Biochemist: Our target is a class I SAM-dependent methyltransferase from Campylobacter, or perhaps one domain of it. These enzymes move a methyl group from S-adenosylmethionine to a substrate. Target sequence: MYIKNLKGFKYPDAELIRYFFKNNLDKTPQKVLELGSNNGNNLSLFASYGYETIGVELDATNIKNANFNFKNIYKFKNYSFINADMRDFARNTNGIKADILLIPNVINYITKHDFTELLSNLRQNQDMGGVAGYF
The binder is a 93-residue minibinder. Starting design: GRSLQEEHAAAQAKAAARGPELREIFGDVRFEDYTLEEVQVMMRFQGKAFEALGDPRYRELAELLRRASRATSADEQLRLAREIGAVIDRLQQ
Where does it sit, and how far can we trust what we say about it?

Structural biologist: It covers a mostly greasy patch with a few charges. One target helix offers A14, E15, I17, R18 and F21, with D26 beyond. Beside it lie loop residues I3, Y11 and P12, then S44, L45 and S48, then I73 and Y74. The binder's helix 3 does most of the work: E38, V41, M42 and F45 all lie against this surface, with Y34 in the loop just before. As for trust, the structures and the effects on binding discussed here are all computed; none has been measured. Each design is compared with the running best, which for now is the starting design.

Biochemist: Start with V41G. V41 is in the middle of helix 3, with its side chain against the target's I17 and F21. What happens when that side chain is removed?

Structural biologist: The design ranks far lower, so the starting design remains the running best. The model finds no dependable placement for it, so there are no new contacts to read. Probably the greasy contact with I17 and F21 is missed, since glycine has no side chain to supply it.

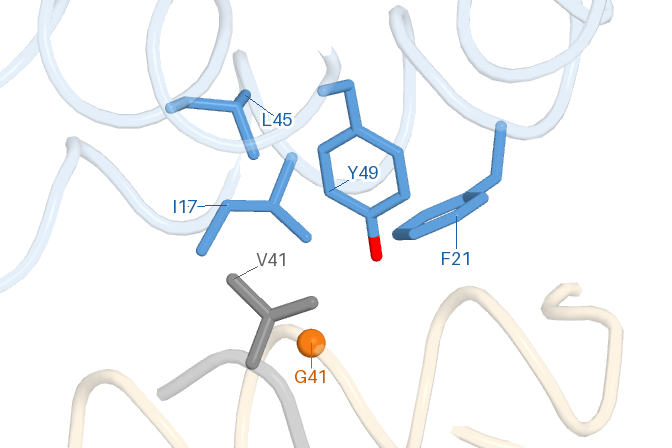
V41G laid onto the earlier design's pose, with the old side chain in gray, the new residue in orange and the target's I17, F21, L45 and Y49 in blue. Each close-up shows one of several predicted models, with close polar atoms joined by dashes; only those that persist from model to model count as bonds in the text.

Biochemist: Now two substitutions together, V41A and F50L. V41 is as before. F50, further along helix 3, lies against the target's M1 and I3. Both replacements are still nonpolar, only smaller.

Structural biologist: Computed binding goes down by a large margin, and the running best is unchanged. Again the complex has no reliable predicted arrangement. Lost bulk at either position could be responsible, and this pair can't say which matters more.

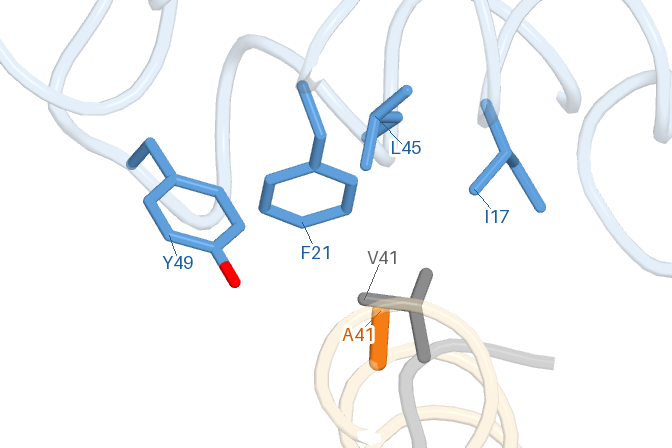
V41A in close-up, with the target's I17, F21, L45 and Y49.

Biochemist: Next, E38W with Q46Y. E38 is on helix 3, where its side chain lies along the target's I17, R18 and F21. Q46 makes only slight contact with I3 and Y11. This design brings in two large aromatic residues.

Structural biologist: It is a far poorer predicted binder, and the starting design still leads. No trustworthy pose comes out, so the fate of either aromatic is unknown. One plausible reason is that tryptophan replaces a negative charge beside the positive R18 with neutral bulk, but Q46Y may contribute as well.

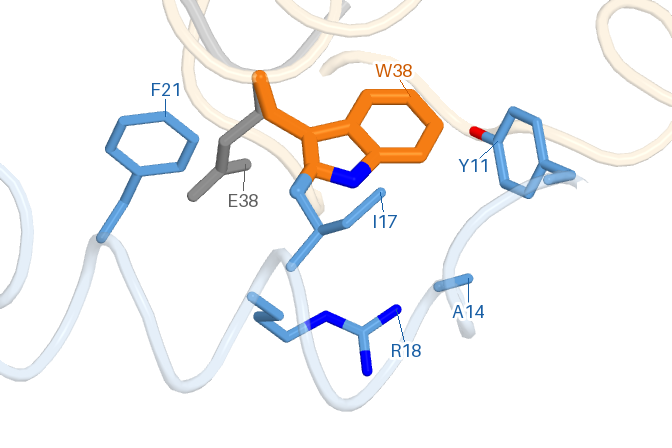
E38W in close-up, with the target's Y11, A14, I17, R18 and F21.

Biochemist: F26W is a single substitution. F26 is on helix 2, where its ring rests on the target's Y11 and its backbone hydrogen-bonds to the same residue. Tryptophan is also aromatic, but larger.

Structural biologist: This design ranks lower, though the drop is less severe than the earlier ones, and it isn't carried forward. Here a pose can be read, and it has shifted. W26 keeps no lasting contact with the target, Y34 loses its hydrogen bond to E15, and F50 comes away from M1. The extra size of tryptophan may be what the original placement can't absorb.

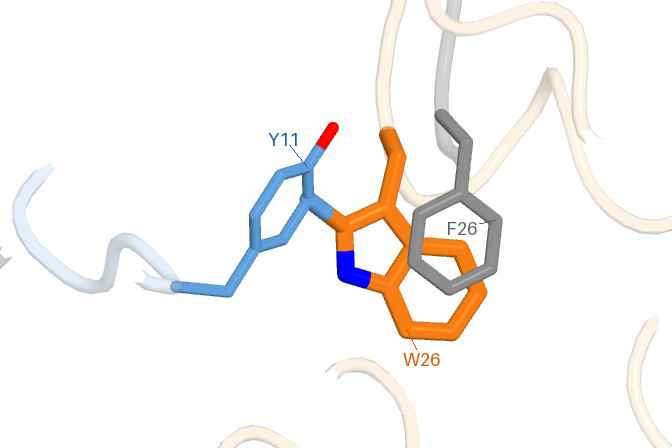
F26W in close-up, with the target's Y11.

Biochemist: Staying at that position, F26K is combined with Y34R. Y34 is in the loop before helix 3, packed against the target's A14 and R18 and hydrogen-bonded to E15. Both substitutions introduce positive charge.

Structural biologist: Computed binding falls a long way, and the starting design stays in front. The predicted complex is too uncertain to show what either new residue touches. Lysine gives up the aromatic ring that met Y11, which may be part of the problem, but the pair doesn't separate F26K from Y34R.

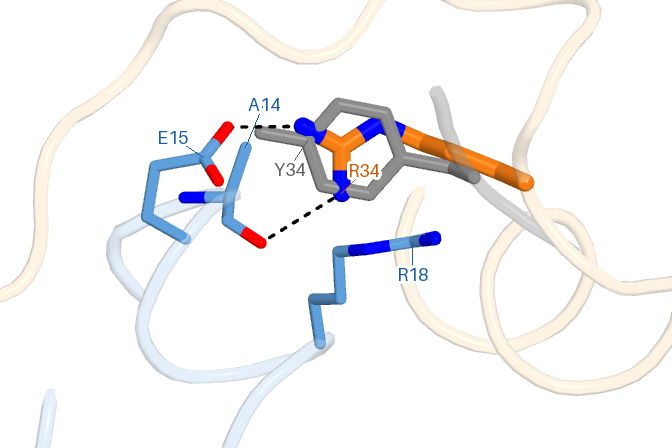
Y34R in close-up, with the target's A14, E15 and R18.

Biochemist: The next design pairs E24L with E37Y. E24, on helix 2, only grazes M1. E37, near the start of helix 3, packs against F21 but also sits close to D26, which carries the same negative charge. Does removing that charge help?

Structural biologist: Not in this combination: the design ranks far lower and is set aside. There is no settled pose, so we can't tell whether Y37 reaches F21. Nor do the contacts explain the result, because easing the repulsion with D26 might have been expected to help. Either substitution could be the cause.

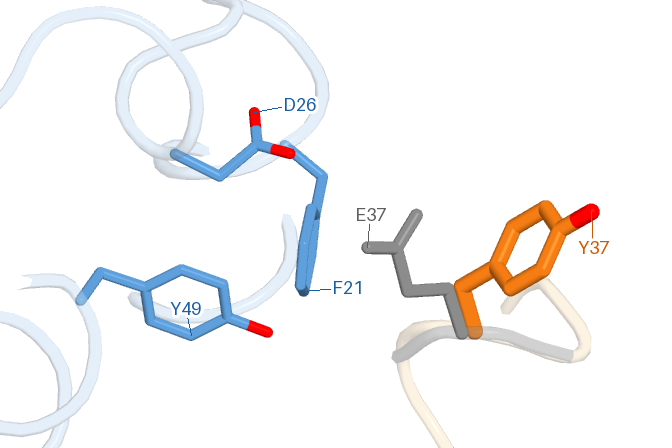
E37Y in close-up, with the target's F21, D26 and Y49.

Biochemist: Y34R returns, this time with R44Y. Y34 still has its contacts with A14, R18 and E15. R44 is on helix 3 and hydrogen-bonds to the target's S48. So an arginine arrives at one position and leaves another.

Structural biologist: This one is a better predicted binder, and both substitutions are carried forward in the new running best. The new side chains themselves do little: R34 just brushes R18, and Y44 lightly meets S48 and F76. The change is elsewhere. The backbone hydrogen bond to Y11 now comes from I25 instead of F26, F26 no longer packs on Y11, V41 gains L45, and F50 loses M1. A small resettling of the binder may explain the gain, but credit can't be divided between the two.

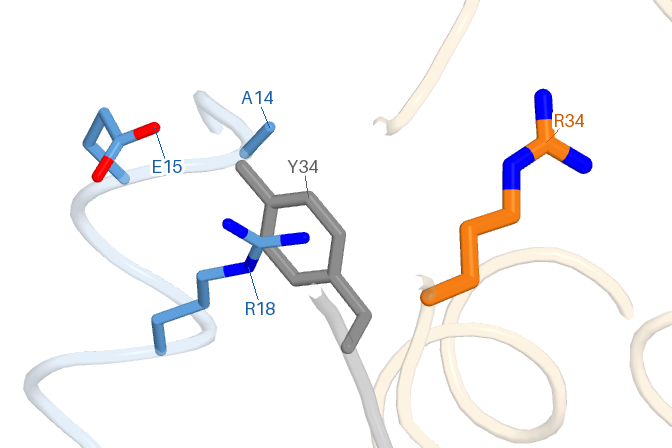
Y34R in close-up, with the target's A14, E15 and R18.

Biochemist: On that new background, take E38G with K48G. E38 now packs on I17 and R18 and forms a salt bridge with R18. K48, further down helix 3, lies against Y74. Both side chains disappear.

Structural biologist: The result is a much poorer predicted binder, so the running best holds. The model offers no firm arrangement. Glycine can supply neither the charge that pairs with R18 nor the contact with Y74, and it also tends to loosen helices. Any of these might count.

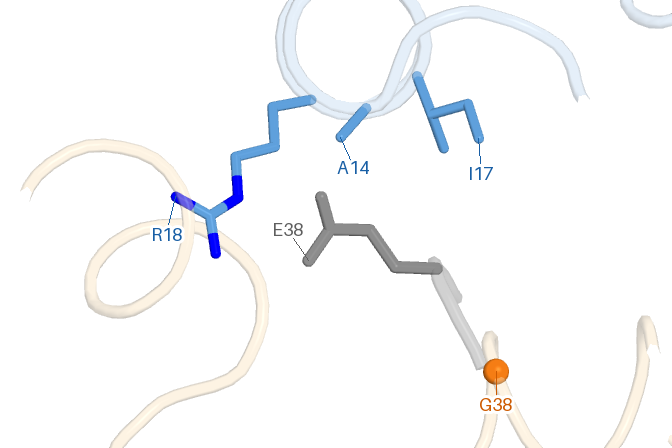
E38G laid onto the earlier design's pose, with the target's A14, I17 and R18.

Biochemist: Then R34F and F45I together. R34 has only a light touch on R18. F45 is a busy residue on helix 3, surrounded by F9, Y11, P12, S44, L45 and Y74 of the target.

Structural biologist: Computed binding goes down sharply, and neither substitution is kept. The predicted pose is unreliable. Isoleucine is greasy but has no aromatic ring, so it may fill the space among those residues less well. R34F changes at the same time, though, so F45I can't take all the blame.

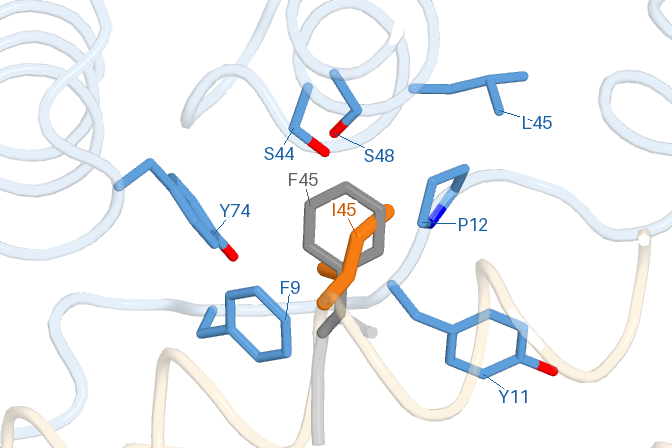
F45I in close-up, with the target's F9, Y11, P12, S44, L45, S48 and Y74.

Biochemist: Now H8Y with V41T. H8 is on helix 1 and has no lasting contact with the target. V41 packs on I17, F21 and, in this background, L45. Threonine is close to valine in size but carries a hydroxyl.

Structural biologist: The design ranks higher and becomes the running best, with both substitutions kept. T41 still packs on I17 and F21 but gives up L45, while Y8 touches nothing on the target. Nearby, V29 and M42 now pack on A14, and D33 forms a salt bridge with R18. Threonine's similar size may let it keep the core of the old contact. Whether H8Y adds anything is unclear.

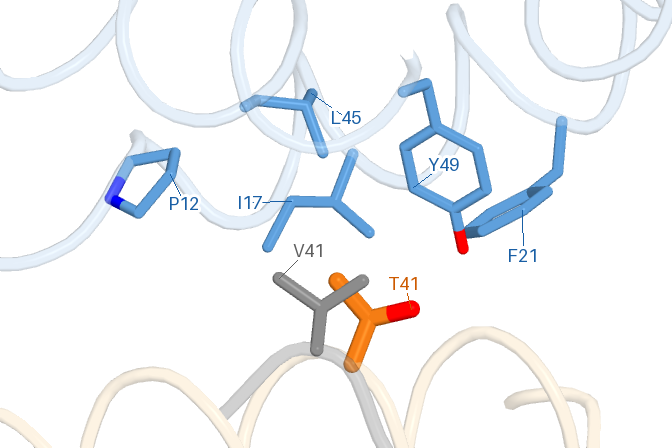
V41T in close-up, with the target's P12, I17, F21, L45 and Y49.

Biochemist: With that design as the reference, consider D33E and R34E. D33, in the loop, has its salt bridge and a backbone hydrogen bond to R18. R34 is now well engaged: it packs on A14 and R18, hydrogen-bonds to A14's backbone and pairs with E15, despite sitting near the like-charged R18.

Structural biologist: It ranks far lower, and the running best stays. No dependable pose emerges. The likeliest trouble is R34E, which sets a negative charge near the target's negative E15. D33E keeps its charge but lengthens the side chain, and its share is unknown.

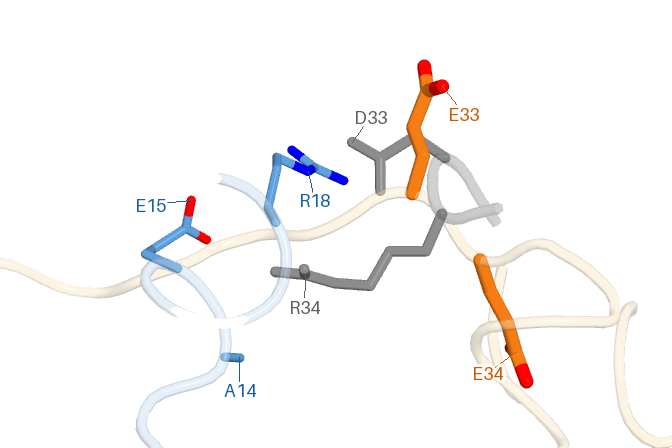
R34E and D33E laid onto the earlier design's pose, with the target's A14, E15 and R18.

Biochemist: Next come Y44E and F45V, neighbors on helix 3. Y44 has a light contact with Y74, and F45 still nestles among Y11, P12, S44, L45 and Y74.

Structural biologist: This is a far poorer predicted binder and goes no further. The binding arrangement can't be pinned down. Valine is much smaller than phenylalanine and has no ring, so it probably leaves that greasy site underfilled. Y44E may also hurt, by putting a charge where an aromatic residue was.

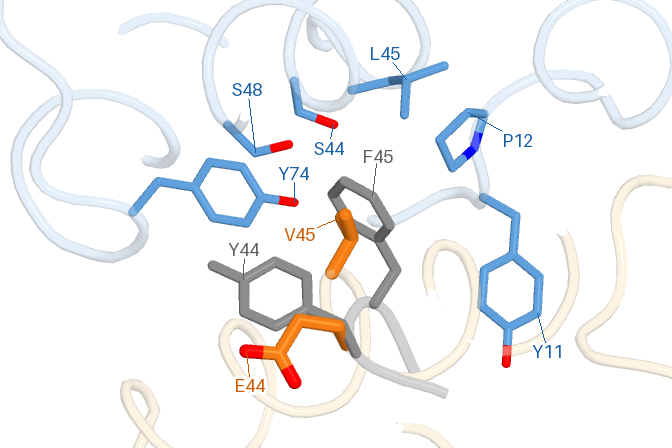
F45V and Y44E in close-up, with the target's Y11, P12, S44, L45, S48 and Y74.

Biochemist: E38N comes with A49S. E38 holds its salt bridge with R18 and packs on I17 and R18. A49, also on helix 3, lies against the target's F9. Both replacements are small and polar.

Structural biologist: Computed binding drops heavily, leaving the running best in place. There is no clear pose to inspect. Asparagine is neutral and shorter than glutamate, so the salt bridge with R18 can't form. Serine's added polarity near F9 is a lesser suspect, but not one we can exclude.

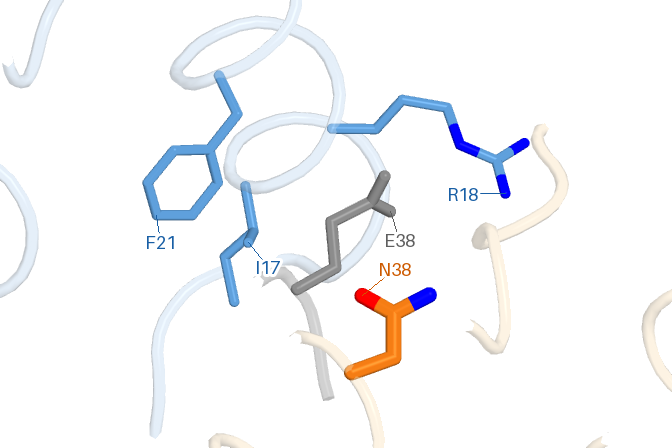
E38N laid onto the earlier design's pose, with the target's I17, R18 and F21.

Biochemist: R34F now appears on its own. R34 has the contacts we listed: A14, R18 and the salt bridge with E15. What does an uncharged aromatic do there?

Structural biologist: The design ranks far lower, and because the substitution is alone, the loss belongs to it. F34 still packs on A14 and R18, and E38 gains F21. However, E15 loses its partner, and the salt bridges from D33 and E38 to R18 are gone too. Contact by size alone seems not to make up for the missing charge. The running best keeps R34.

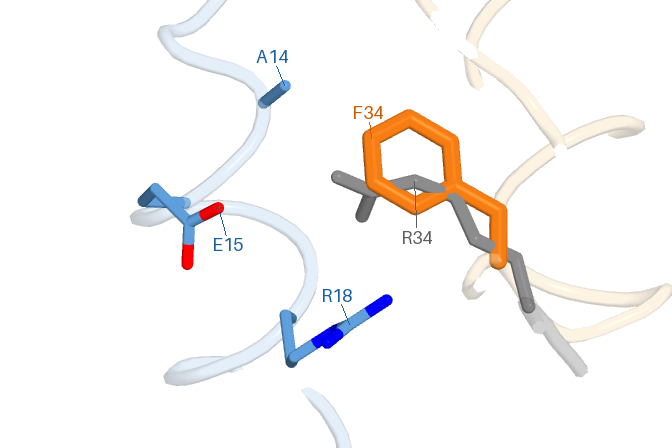
R34F in close-up, with the target's A14, E15 and R18.

Biochemist: E24K and E38Q are made together. E24, on helix 2, packs on I3 in this background. E38 is still paired with R18, and glutamine is nearly the same size as glutamate.

Structural biologist: Computed binding is far down, and the running best doesn't change. The pose is again undetermined. Since glutamine keeps the size but not the charge, the lost salt bridge with R18 is a reasonable suspect. E24K reverses a charge at the same time, so the case isn't closed.

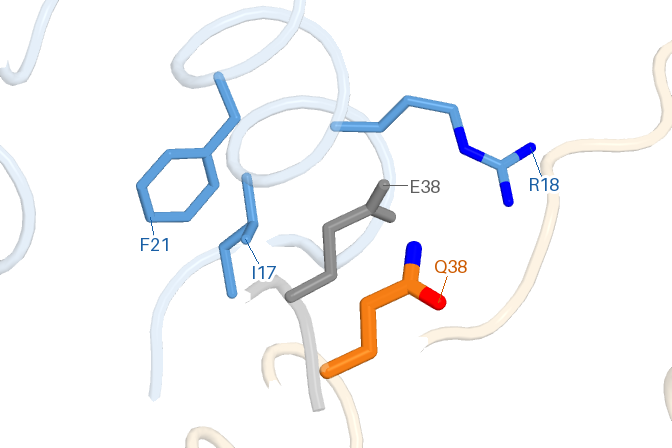
E38Q laid onto the earlier design's pose, with the target's I17, R18 and F21.

Biochemist: E38R follows, with E21Y. E38's contacts are unchanged, and E21 on helix 2 only skims Y2. This turns the charge at position 38 around.

Structural biologist: It is a much poorer predicted binder and isn't adopted. The model can't place it with any certainty. An arginine facing the target's R18 would bring like charges together, which probably counts against it. The effect of E21Y remains unresolved.

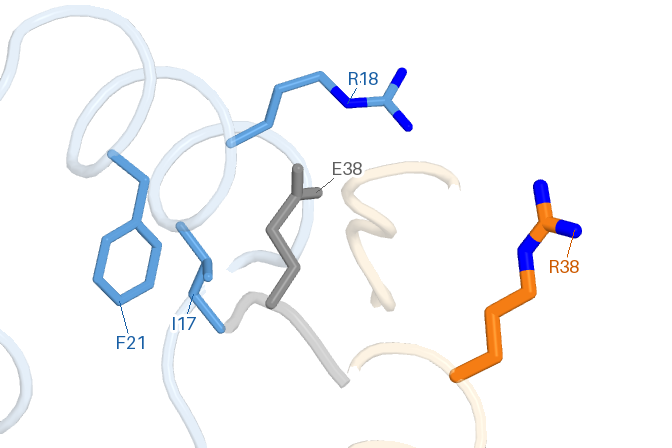
E38R laid onto the earlier design's pose, with the target's I17, R18 and F21.

Biochemist: Consider E38M with F45W. Methionine could still lie along I17, and tryptophan keeps F45 aromatic among Y11, P12, S44, L45 and Y74.

Structural biologist: The design ranks far lower, so both are dropped. Its contacts can't be read, for want of a stable predicted pose. Methionine has no charge for R18, and tryptophan may be too large for the space phenylalanine fills. The two effects can't be told apart here.

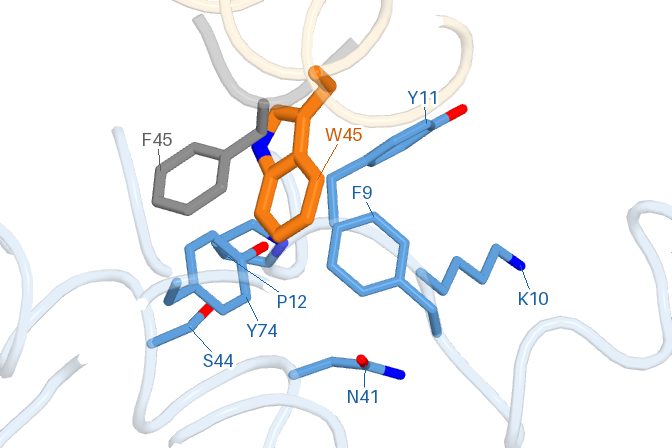
F45W laid onto the earlier design's pose, with the target's F9, K10, Y11, P12, N41, S44 and Y74.

Biochemist: L36P is a single substitution near the start of helix 3. L36 doesn't touch the target. Proline restricts the backbone and often disrupts helices, though it is usually tolerated in their first turn.

Structural biologist: Computed binding goes up, and L36P joins the running best. P36 doesn't touch the target either. D33 loses its backbone hydrogen bond to R18, and M42 leaves A14, so the contacts don't explain the gain. A stiffer start to the helix is one possibility, but only that.

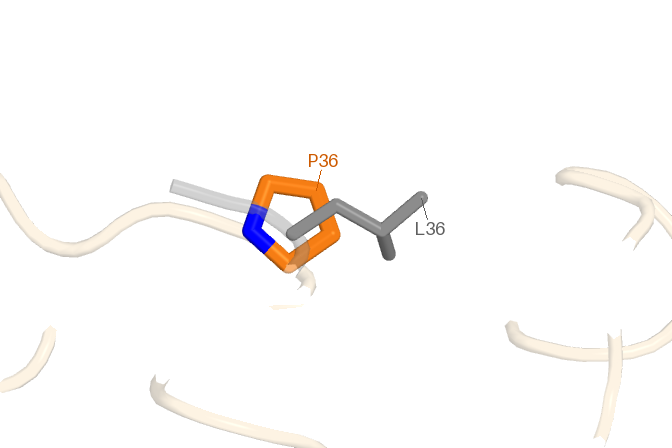
L36P in close-up, with no target residue near enough to be drawn.

Biochemist: F45E, alone, on that background. F45 still packs on Y11, P12, S44, L45 and Y74. How does a charged side chain fare there?

Structural biologist: It is a far poorer predicted binder, and this time F45 is the only position changed. The pose is lost, so E45's surroundings are unknown. A negative charge in a largely greasy, aromatic setting is a likely cause. The running best stands.

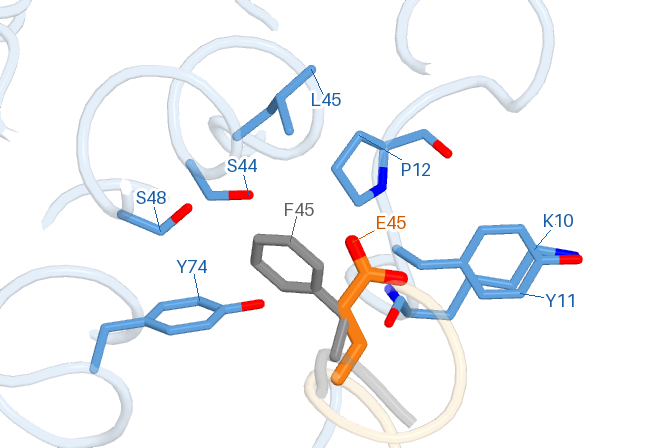
F45E laid onto the earlier design's pose, with the target's K10, Y11, P12, S44, L45, S48 and Y74.

Biochemist: That completes the series. Which design comes out on top?

Structural biologist: The one carrying H8Y, Y34R, L36P, V41T and R44Y, which ranks far higher than the starting design. Final design: GRSLQEEYAAAQAKAAARGPELREIFGDVRFEDRTPEEVQTMMYFQGKAFEALGDPRYRELAELLRRASRATSADEQLRLAREIGAVIDRLQQ
Its interface is predicted with confidence. R34 pairs with E15, while D33 and E38 both pair with R18. T41 packs on I17 and F21, M42 on Y11 and I17, and F45 fills its site by Y11, P12, S44, L45 and Y74. Y44 and K48 lie against Y74, and several residues, including I25 and L53, gather around I3.

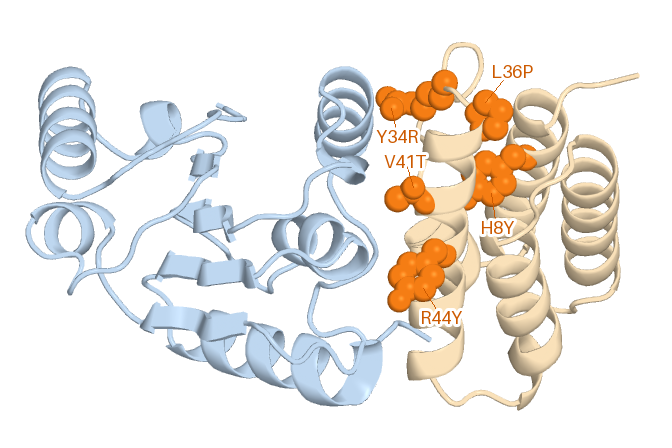
The whole final complex, target in pale blue and binder in pale orange, with the side chains that differ from the start shown as orange spheres.

Biochemist: So what does this target want from a binder?

Structural biologist: The predictions favor phenylalanine at position 45. Glutamate fails there alone, and isoleucine, valine and tryptophan all fail in pairs, so a mid-sized aromatic seems to suit that greasy site. At 34 they favor arginine, which can answer E15. Phenylalanine alone loses heavily, and glutamate does so alongside D33E.

At 38, keep glutamate facing R18. Six replacements, whether neutral or positive, all rank far lower, though each came with a second substitution, so the evidence is consistent but not isolated. At 41, a side chain of valine's or threonine's size looks suitable for I17 and F21. Glycine fails alone and alanine fails in a pair.

Biochemist: And the less certain positions?

Structural biologist: Leave F26 alone: tryptophan lowers the ranking by itself, even though F26 later gives up its contact with Y11. Tyrosine at 44 and the residues that don't touch the target, Y8 and P36, belong to the better designs, but their contacts don't say why. Above all, avoid placing negative charge near E15, positive charge near R18, or any charge in the site that F45 fills.